Nanobody mutations against a MerR family regulator

The target is a MerR family transcriptional regulator from Actinomycetes, possibly just one domain of the protein. The site combines a loop near its N-terminus, rich in aromatic side chains, with neighbouring helices that carry both charged and nonpolar residues. The binder is a 123-residue nanobody. All structures and binding effects described here are computed predictions, not experimental measurements.

Target sequence: MPDKVSTPGERSPWEDRSIPFYTIGQVSELLGLTPAALRRMEAEDVVAPERSEGGQRRYSRDEVELLRQAKELADEGITLPGVRKVLELRRQVDRLEDEIAMLREEQSETDT

Starting nanobody: QVQLQESGGGLVQAGGSLRLSCAASERSLSGYDVGWFRQAPGREREFLAQIDWSGTYTYYAESVKDRTTISRDNAKNTVYLEMNNLNADDTGIYFCAAQGVVIRTEGDEDEYWGQGTQVTVSS

Folding the sequences together gives this model.
Amino acid sequence: MPDKVSTPGERSPWEDRSIPFYTIGQVSELLGLTPAALRRMEAEDVVAPERSEGGQRRYSRDEVELLRQAKELADEGITLPGVRKVLELRRQVDRLEDEIAMLREEQSETDT
Amino acid sequence: QVQLQESGGGLVQAGGSLRLSCAASERSLSGYDVGWFRQAPGREREFLAQIDWSGTYTYYAESVKDRTTISRDNAKNTVYLEMNNLNADDTGIYFCAAQGVVIRTEGDEDEYWGQGTQVTVSS
């Protein structure tokens, strides 16, 4: 049956949040955003979903979470370019926090 | 909170089939993706299959995809796993799990697991 799909040698969409899986219709229904709103978010580079072999957008769980955050910010009155910037800054903060944690671990190891 | 209970395990002859059920209580599975896993004694837990919250899309581990079917019936709040042509390597404890599609920020886990059901394949 053509509806059975597996990815050779890689983790499933269950285990890897970055694997594209959900259609625009599923995301629209789940988040309460119209497909037009989702396409505008793509046009503004809030997310960049991959396309299936049939040309349909497929979103990962990470992208669904980004879209959820984008909706929340837009509902507060922030424009989509502003939403993109906030999300970029959040990612930068996350990276810096990870770097700080790694540097603290290195200090602990070198104090031996 | 989602409580999951697997059923349908037991002793099966080699070459036979199994049909497992994963029934949810307390909450509807309608917002959840559901997966089936198994664990043989002394081995790591192995992903078998998943089905999305709508029931439209499925994903199967390569090793079992040609003999395995996952399905769901949201009206019965239940997900099923059917596997054919069993052999001794299929012996183990089978678990279902549910993942919420949207991540919560409260630190609450978005993943719930059943207790497992034993499947033993006799040769």
């Amino acid at each position: 049956m053509p509806d059975k799909v597996s990815t050779p040698g890689e983790r499933s969409p269950w285990e890897d949040r970055s694997i594209p899986f959900y259609t625009i219709g599923q995301v629209s229904e789940l988040l309460g955003l119209t497909p037009a709103a989702l396409r505008r978010m793509e046009a503004e580079d809030v997310v960049a979903p991959e396309r299936s072999e049939g040309g349909q957008r497929r979103y990962s769980r990470d992208e669904v979470e980004l879209l959820r955050q984008a909706k929340e910010l837009a509902d507060e009155g922030i424009t989509l370019p502003g939403v993109r910037k906030v999300l970029e800054l959040r990612r930068q903060v996350d990276r810096l926090e990870d770097e700080i944690a790694m540097l603290r671990e290195e200090q602990s190891e070198t104090d031996t | 909170q989602v409580q999951l209970q697997e059923s349908g395990g037991g002793l099966v002859q080699a070459g036979g089939s199994l049909r497992l059920s994963c029934a949810a209580s307390e909450r509807s599975l309608s917002g959840y993706d559901v997966g089936w896993f198994r664990q043989a004694p002394g081995r790591e837990r192995e992903f078998l299959a998943q089905i999305d919250w709508s029931g439209t899309y499925t994903y199967y581990a390569e090793s079992v995809k040609d003999r395995t079917t996952i399905s769901r019936d949201n009206a019965k709040n239940t997900v099923y796993l059917e596997m054919n042509n069993l052999n001794a390597d299929d012996t183990g404890i089978y678990f279902c799990a549910a993942q919420g599609v949207v991540i919560r920020t409260e630190g609450d886990e978005d993943e719930y697991w059943g207790q497992g059901t034993q499947v033993t394949v006799s040769s």

Numbering runs sequentially along each chain, without an antibody scheme. Mutations are always in the binder, and each candidate is built on and compared with the template, the best design so far.

1. Y59→H in CDR2 comes with D110→E in CDR3. Y59 lies along target V5, S6, T7, S12 and P13, hydrogen-bonding to T7, while D110 has no lasting contact. The modelled interaction is about unchanged, so the template stays. H59 covers much the same stretch and bonds to the target's V5 backbone, and E110 only grazes target R17.

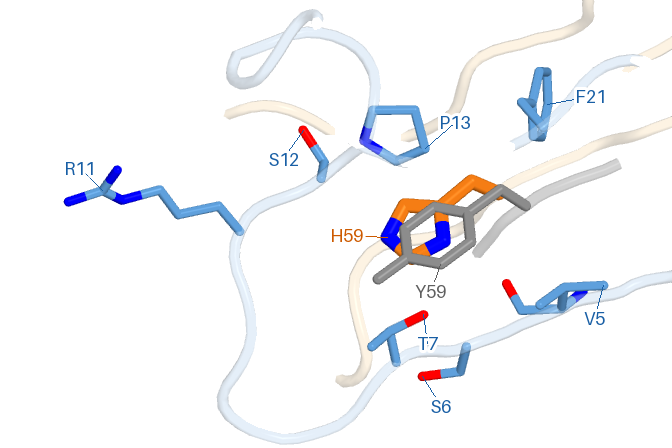
Y59→H beside target V5, S6, T7, S12 and P13, with the old side chain gray, the new one orange and target residues blue. Throughout, dashed lines are the polar contacts of just the one model drawn; the text follows the consensus of the predictions, so the two can differ.

2. I103→D changes a CDR3 residue resting against target R17 and E65. By the model, the candidate is about as likely to bind, and it is set aside. D103 forms a salt bridge with R17 but sits near the negative E65, so attraction and repulsion may cancel.

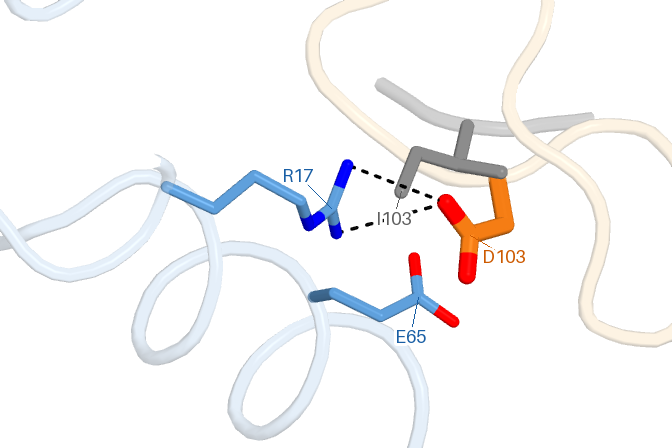
I103→D with target R17 and E65.

3. D33→E in CDR1 is paired with A97→Y in CDR3. D33 touches and hydrogen-bonds to target Y22, and A97 lies against target W14. The candidate is far less likely to bind, by the model, and is dropped. No reliable pose emerges. Both side chains grow, so crowding is plausible, though neither can be singled out.

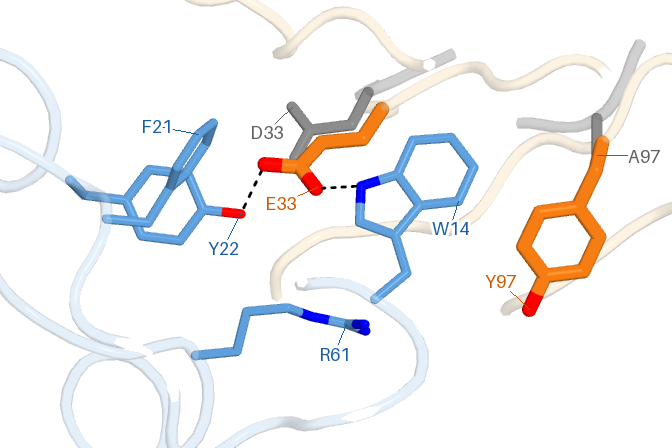
D33→E and A97→Y with target W14, F21, Y22 and R61.

4. Y57→Q replaces a CDR2 ring that contacts target F21, T23 and Q26. The modelled interaction gets stronger, and this becomes the template. Q57 still touches F21 and T23 but adds no contact that explains the gain. A slimmer, flexible side chain may simply fit better here.

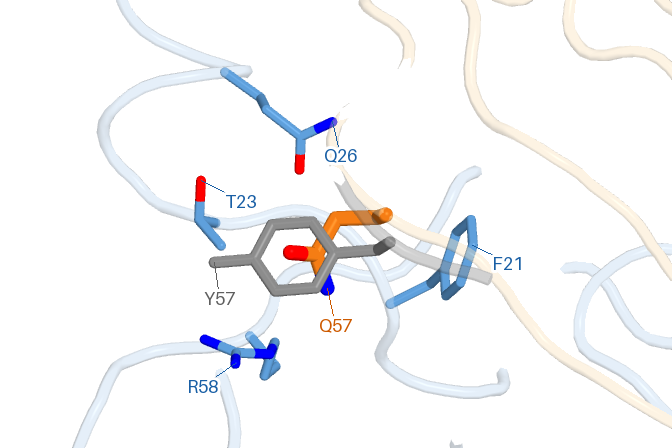
Y57→Q with target F21, T23 and Q26.

5. A98→M and Q99→K alter CDR3, where A98 brushes target W14 and Q99 rests on it. Predicted binding hardly moves, and neither is kept. M98 remains marginal. K99 hydrogen-bonds to the W14 backbone but brings positive charge close to target R61, which may offset that bond.

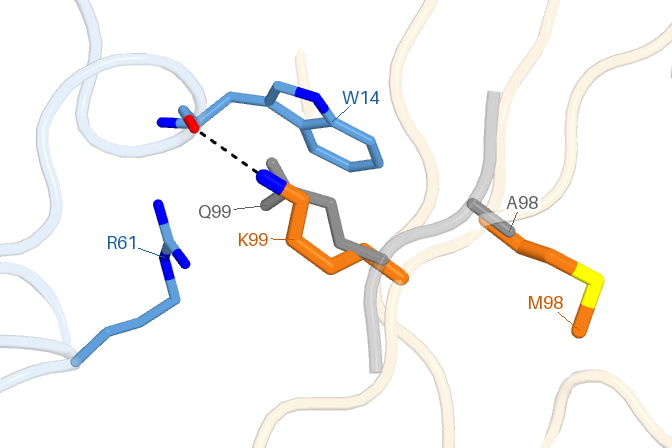
A98→M and Q99→K with target W14 and R61.

6. Q50→M and D52→V both fall in CDR2. Q50 contacts target P13, W14 and F21 and bonds to the W14 backbone, while D52 hydrogen-bonds to target Q26. This candidate is more likely to bind, by the model, and both mutations enter the template. M50 keeps the same three neighbours, and V52 nestles against target F21 and Y22. Binder Q57 gains hydrogen bonds to Q26 and the F21 backbone, as binder S54 loses its bond to Q26. Nonpolar side chains probably suit this aromatic patch, but the two contributions cannot be separated.

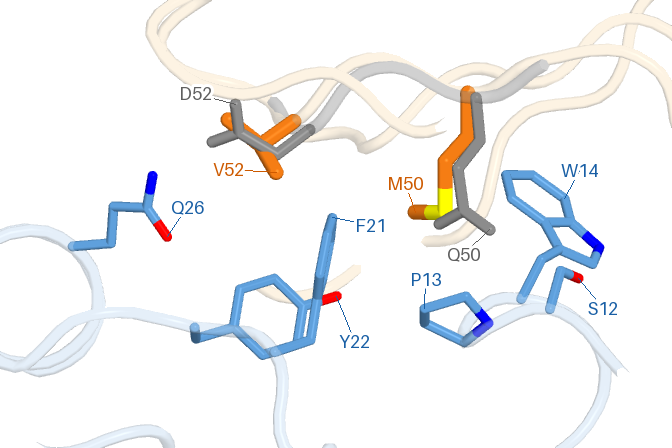
Q50→M and D52→V with target P13, W14, F21, Y22 and Q26.

7. Q99→R changes a residue that now touches target W14 and R61 and hydrogen-bonds to the latter. The modelled interaction stays about level, as the template stands. R99 bonds to the W14 backbone, and binder E109 gains a salt bridge with R61. As with lysine, repulsion from R61 may cancel the benefit.

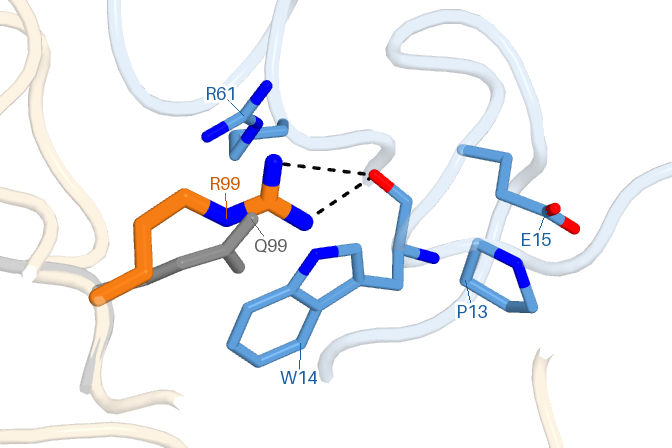
Q99→R with target W14 and R61.

8. V52→F is combined with Y59→R. V52 sits against target F21 and Y22, and Y59 covers target S12, P13 and F21. The modelled interaction gets much weaker, and the pair is discarded. F52 reaches only F21, R59 only P13, and binder Q57 loses its hold on F21. Extra bulk at 52 or the lost ring at 59 could be responsible.

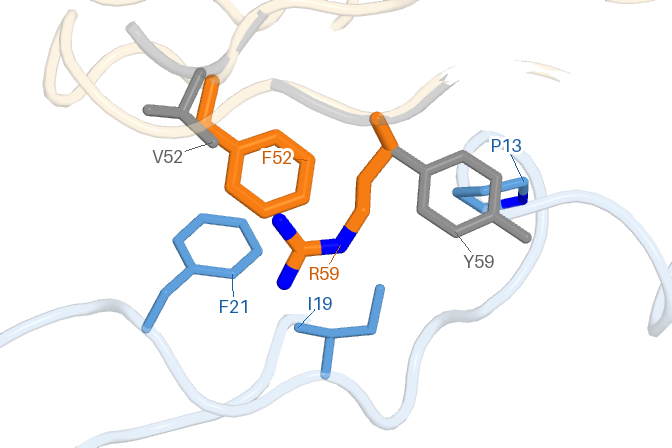
V52→F and Y59→R with target P13 and F21, the old binder overlaid on the new pose.

9. W53→A and Q57→V shrink two CDR2 residues. W53 spans target Q26, E29 and L30, and Q57 hydrogen-bonds to target Q26 and the F21 backbone. By the model, binding becomes far less likely, so the template is retained. A53 makes no steady contact, while V57 touches F21 and Q26 but cannot form side-chain hydrogen bonds. Both losses may contribute.

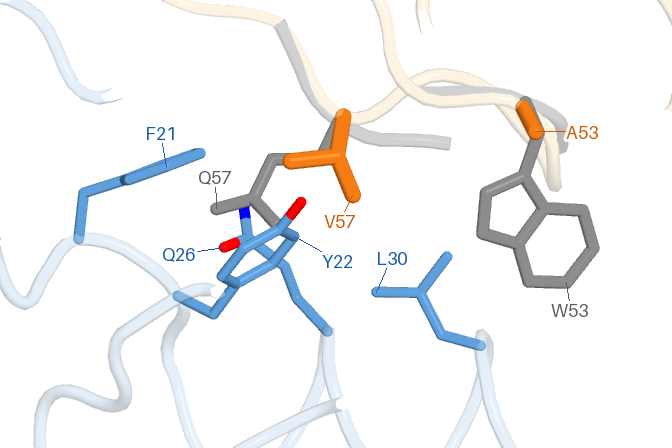
W53→A and Q57→V with target F21, Q26 and L30, the old binder overlaid on the new pose.

10. D33→F puts a ring in place of the aspartate bonded to target Y22. The modelled interaction weakens sharply, and the mutation is left behind. F33 touches target W14, F21, Y22 and R61, yet the Y22 bond disappears, as do the bonds from binder T56 and Q57 to target Q26. The ring may be too large to leave CDR2 properly seated.

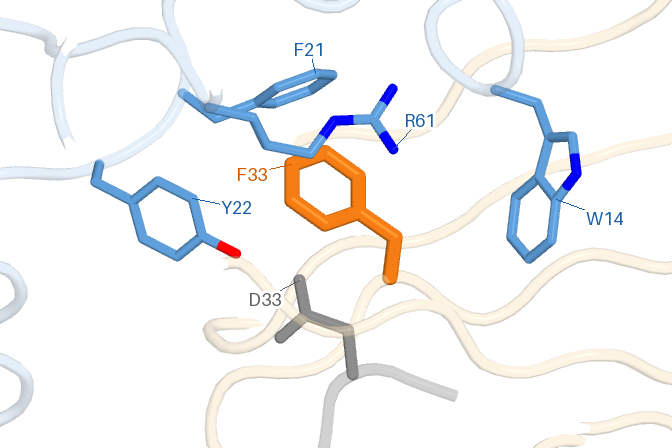
D33→F with target W14, F21, Y22 and R61.

11. V52→S accompanies Q57→Y, which restores the starting tyrosine. V52 contacts target F21 and Y22, and Q57 bonds to target F21 and Q26. The model makes this candidate far less likely to bind, and it goes no further. Its pose is too uncertain to interpret, though the mutations remove both a nonpolar side chain and a hydrogen-bonding amide.

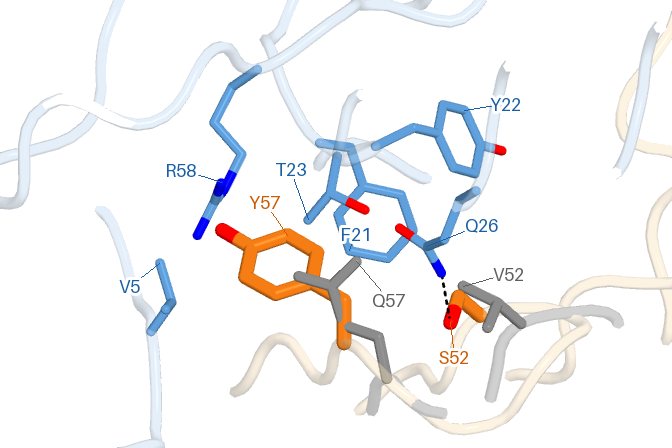
V52→S and Q57→Y with target F21, Y22, T23 and Q26.

12. Q57→Y is now paired with I103→L. Q57 holds its bonds to target F21 and Q26, whereas I103 has no persistent contact in this template. The modelled interaction is much weaker, and neither mutation is adopted. Y57 touches F21 without either bond, and L103 stays clear of the target. Position 57 is the likelier cause, consistent with candidate 4.

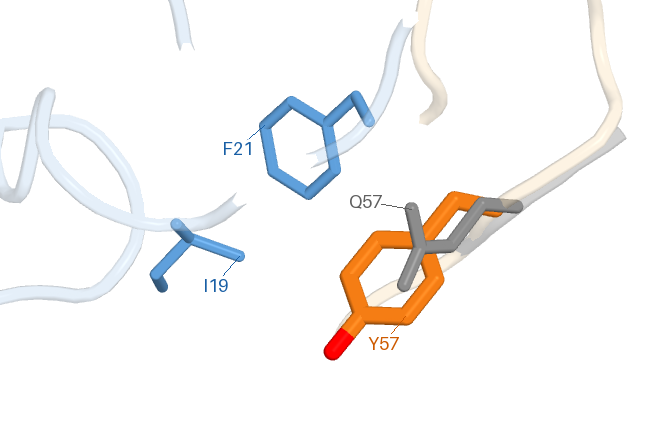
Q57→Y with target I19 and F21, the old binder overlaid on the new pose.

13. G35→F adds a side chain in CDR1 where glycine only skims target W14. The candidate is less likely to bind, by the model, so glycine stays. F35 meets target P13 and W14, but binder F47 and M50 lose contact with W14. The new ring appears to displace existing packing.

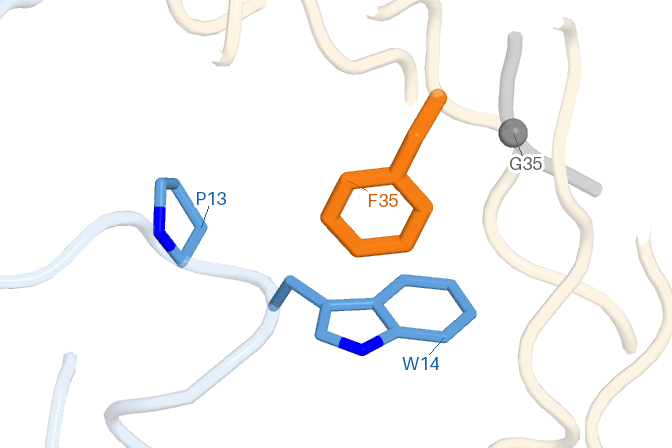
G35→F with target P13 and W14.

14. D33→W again replaces the hydrogen-bond partner of target Y22. The modelled interaction gets far weaker, and the template is unchanged. W33 bonds to Y22 and also reaches target P13, W14, F21 and R61, while binder W53 loses target E29. Since a bond to Y22 survives, excess bulk or the missing negative charge better explains both this result and that of phenylalanine.

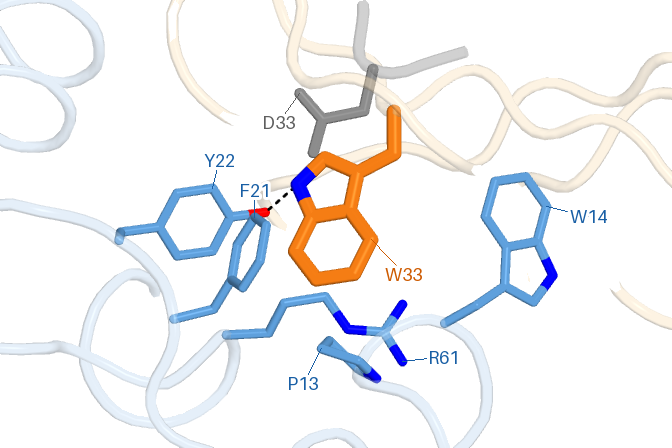
D33→W with target P13, W14, F21, Y22 and R61.

15. W53→R and T56→D introduce charges into CDR2. W53 lies across target Q26, E29 and L30, and T56 hydrogen-bonds to Q26. The modelled interaction strengthens, making this the template. R53 forms a salt bridge with E29 while still touching L30, D56 keeps the Q26 bond, and binder V101 gains target V64. Arginine plausibly suits this helix by offering both a charge and a long aliphatic stem, although the gain belongs to the pair.

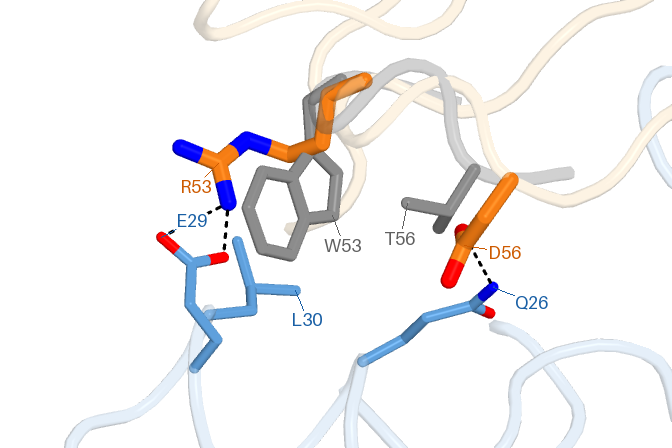
W53→R and T56→D with target Q26, E29 and L30.

16. R53→A is tested with Y59→M. R53 pairs with target E29 and touches L30, and Y59 covers target S12, P13 and F21. Binding is less likely, by the model, and both are rejected. A53 offers only a backbone hydrogen bond to target Q26, M59 misses S12, and binder D56 loses its Q26 bond. A new salt bridge from binder D33 to target R61 apparently does not compensate.

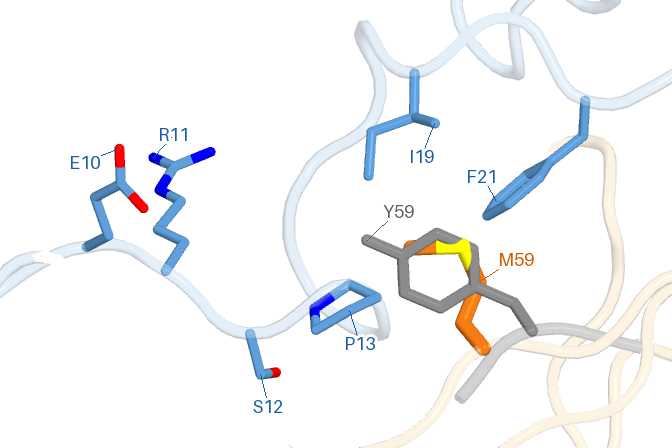
Y59→M with target S12, P13 and F21.

17. D33→F is joined by Y59→F. D33 bonds to target Y22, and Y59 rests on target S12, P13 and F21. The modelled interaction becomes much weaker, so the template holds. The pose shifts, with F33 against target F21, Y22 and R61 and F59 off S12, and binder D56 and Q57 each lose a hydrogen bond. Given candidate 10, F33 may be enough to explain this.

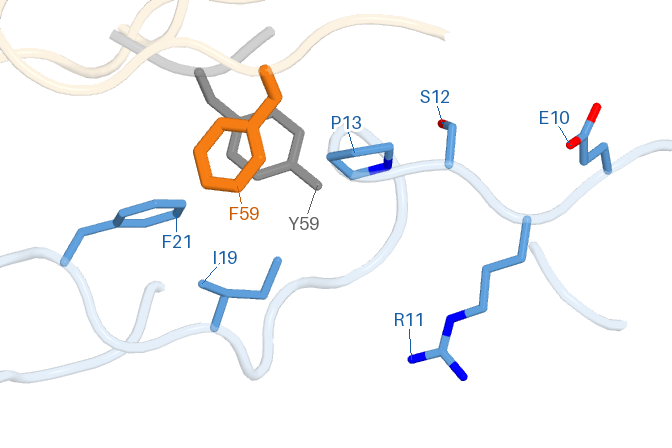
Y59→F with target S12, P13 and F21.

18. D56→R reverses the charge of a residue hydrogen-bonded to target Q26. By the model, the candidate is less likely to bind, and aspartate is kept. R56 gives up that bond and forms a salt bridge with target E29, while binder R53 loses its own. The two arginines seem to compete for one partner.

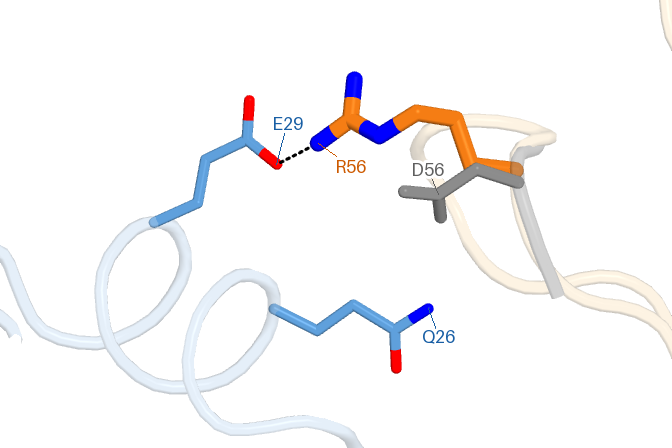
D56→R with target Q26 and E29.

19. D33→Y and G35→K enlarge the CDR1 residues that bond to target Y22 and graze target W14, respectively. The modelled interaction is far weaker, and the candidate is discarded. The nanobody adopts a different pose, with Y33 against target E97, D98 and A101 and K35 salt-bridged to target E105. The original site probably cannot accommodate the pair.

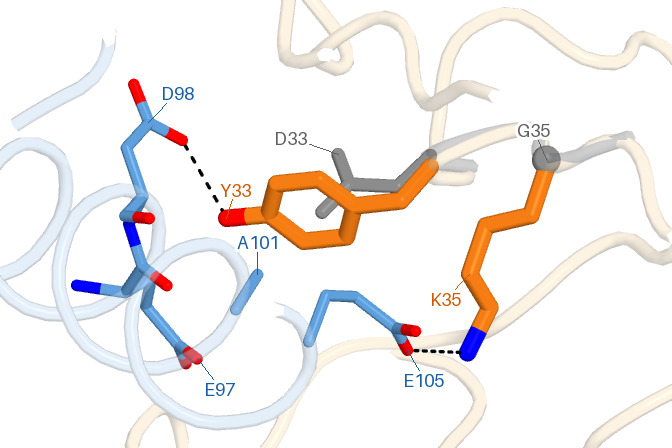
D33→Y and G35→K with target E97, D98, A101 and E105, the old binder overlaid on the new pose.

The best design is candidate 15, which carries Q50→M, D52→V, W53→R, T56→D and Y57→Q, all in CDR2. By the model it is far more likely to bind than the starting nanobody, though confidence in its interface is only moderate.

Final nanobody: QVQLQESGGGLVQAGGSLRLSCAASERSLSGYDVGWFRQAPGREREFLAMIVRSGDQTYYAESVKDRTTISRDNAKNTVYLEMNNLNADDTGIYFCAAQGVVIRTEGDEDEYWGQGTQVTVSS

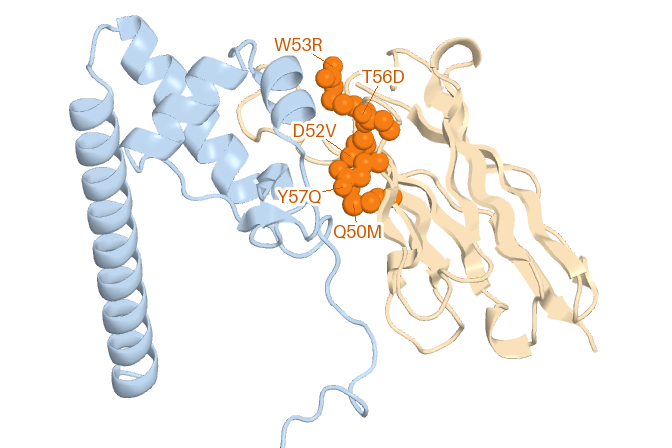
The whole final complex, with the target pale blue, the binder pale orange and the side chains that differ from the start as orange spheres.

The predictions favor a nonpolar centre with well-matched polar edges. Target W14 is enclosed by binder F37, F47, M50, A97, Q99 and E111, with room left by G35. Target F21 and Y22 appear to suit moderate nonpolar side chains, supplied by M50 and V52, with a small aspartate at binder 33 bonding to Y22. Binder Y59 covers target S12, P13 and F21, and binder V101 and V102 extend the interface toward target L30, V64 and R68.

At the edge, the model favors glutamine at binder 57 for the target's F21 backbone and Q26, a hydrogen-bonding residue such as aspartate at 56, and a single arginine at 53 for target E29. Charges placed beside like charges, at binder 99 and 103, bring no predicted gain. The changes to avoid are bulk at 33 or 35, a return to tyrosine at 57 and a competing arginine at 56. Alanine at 53 and phenylalanine or serine at 52 are also suspect, although they appear only in paired mutations.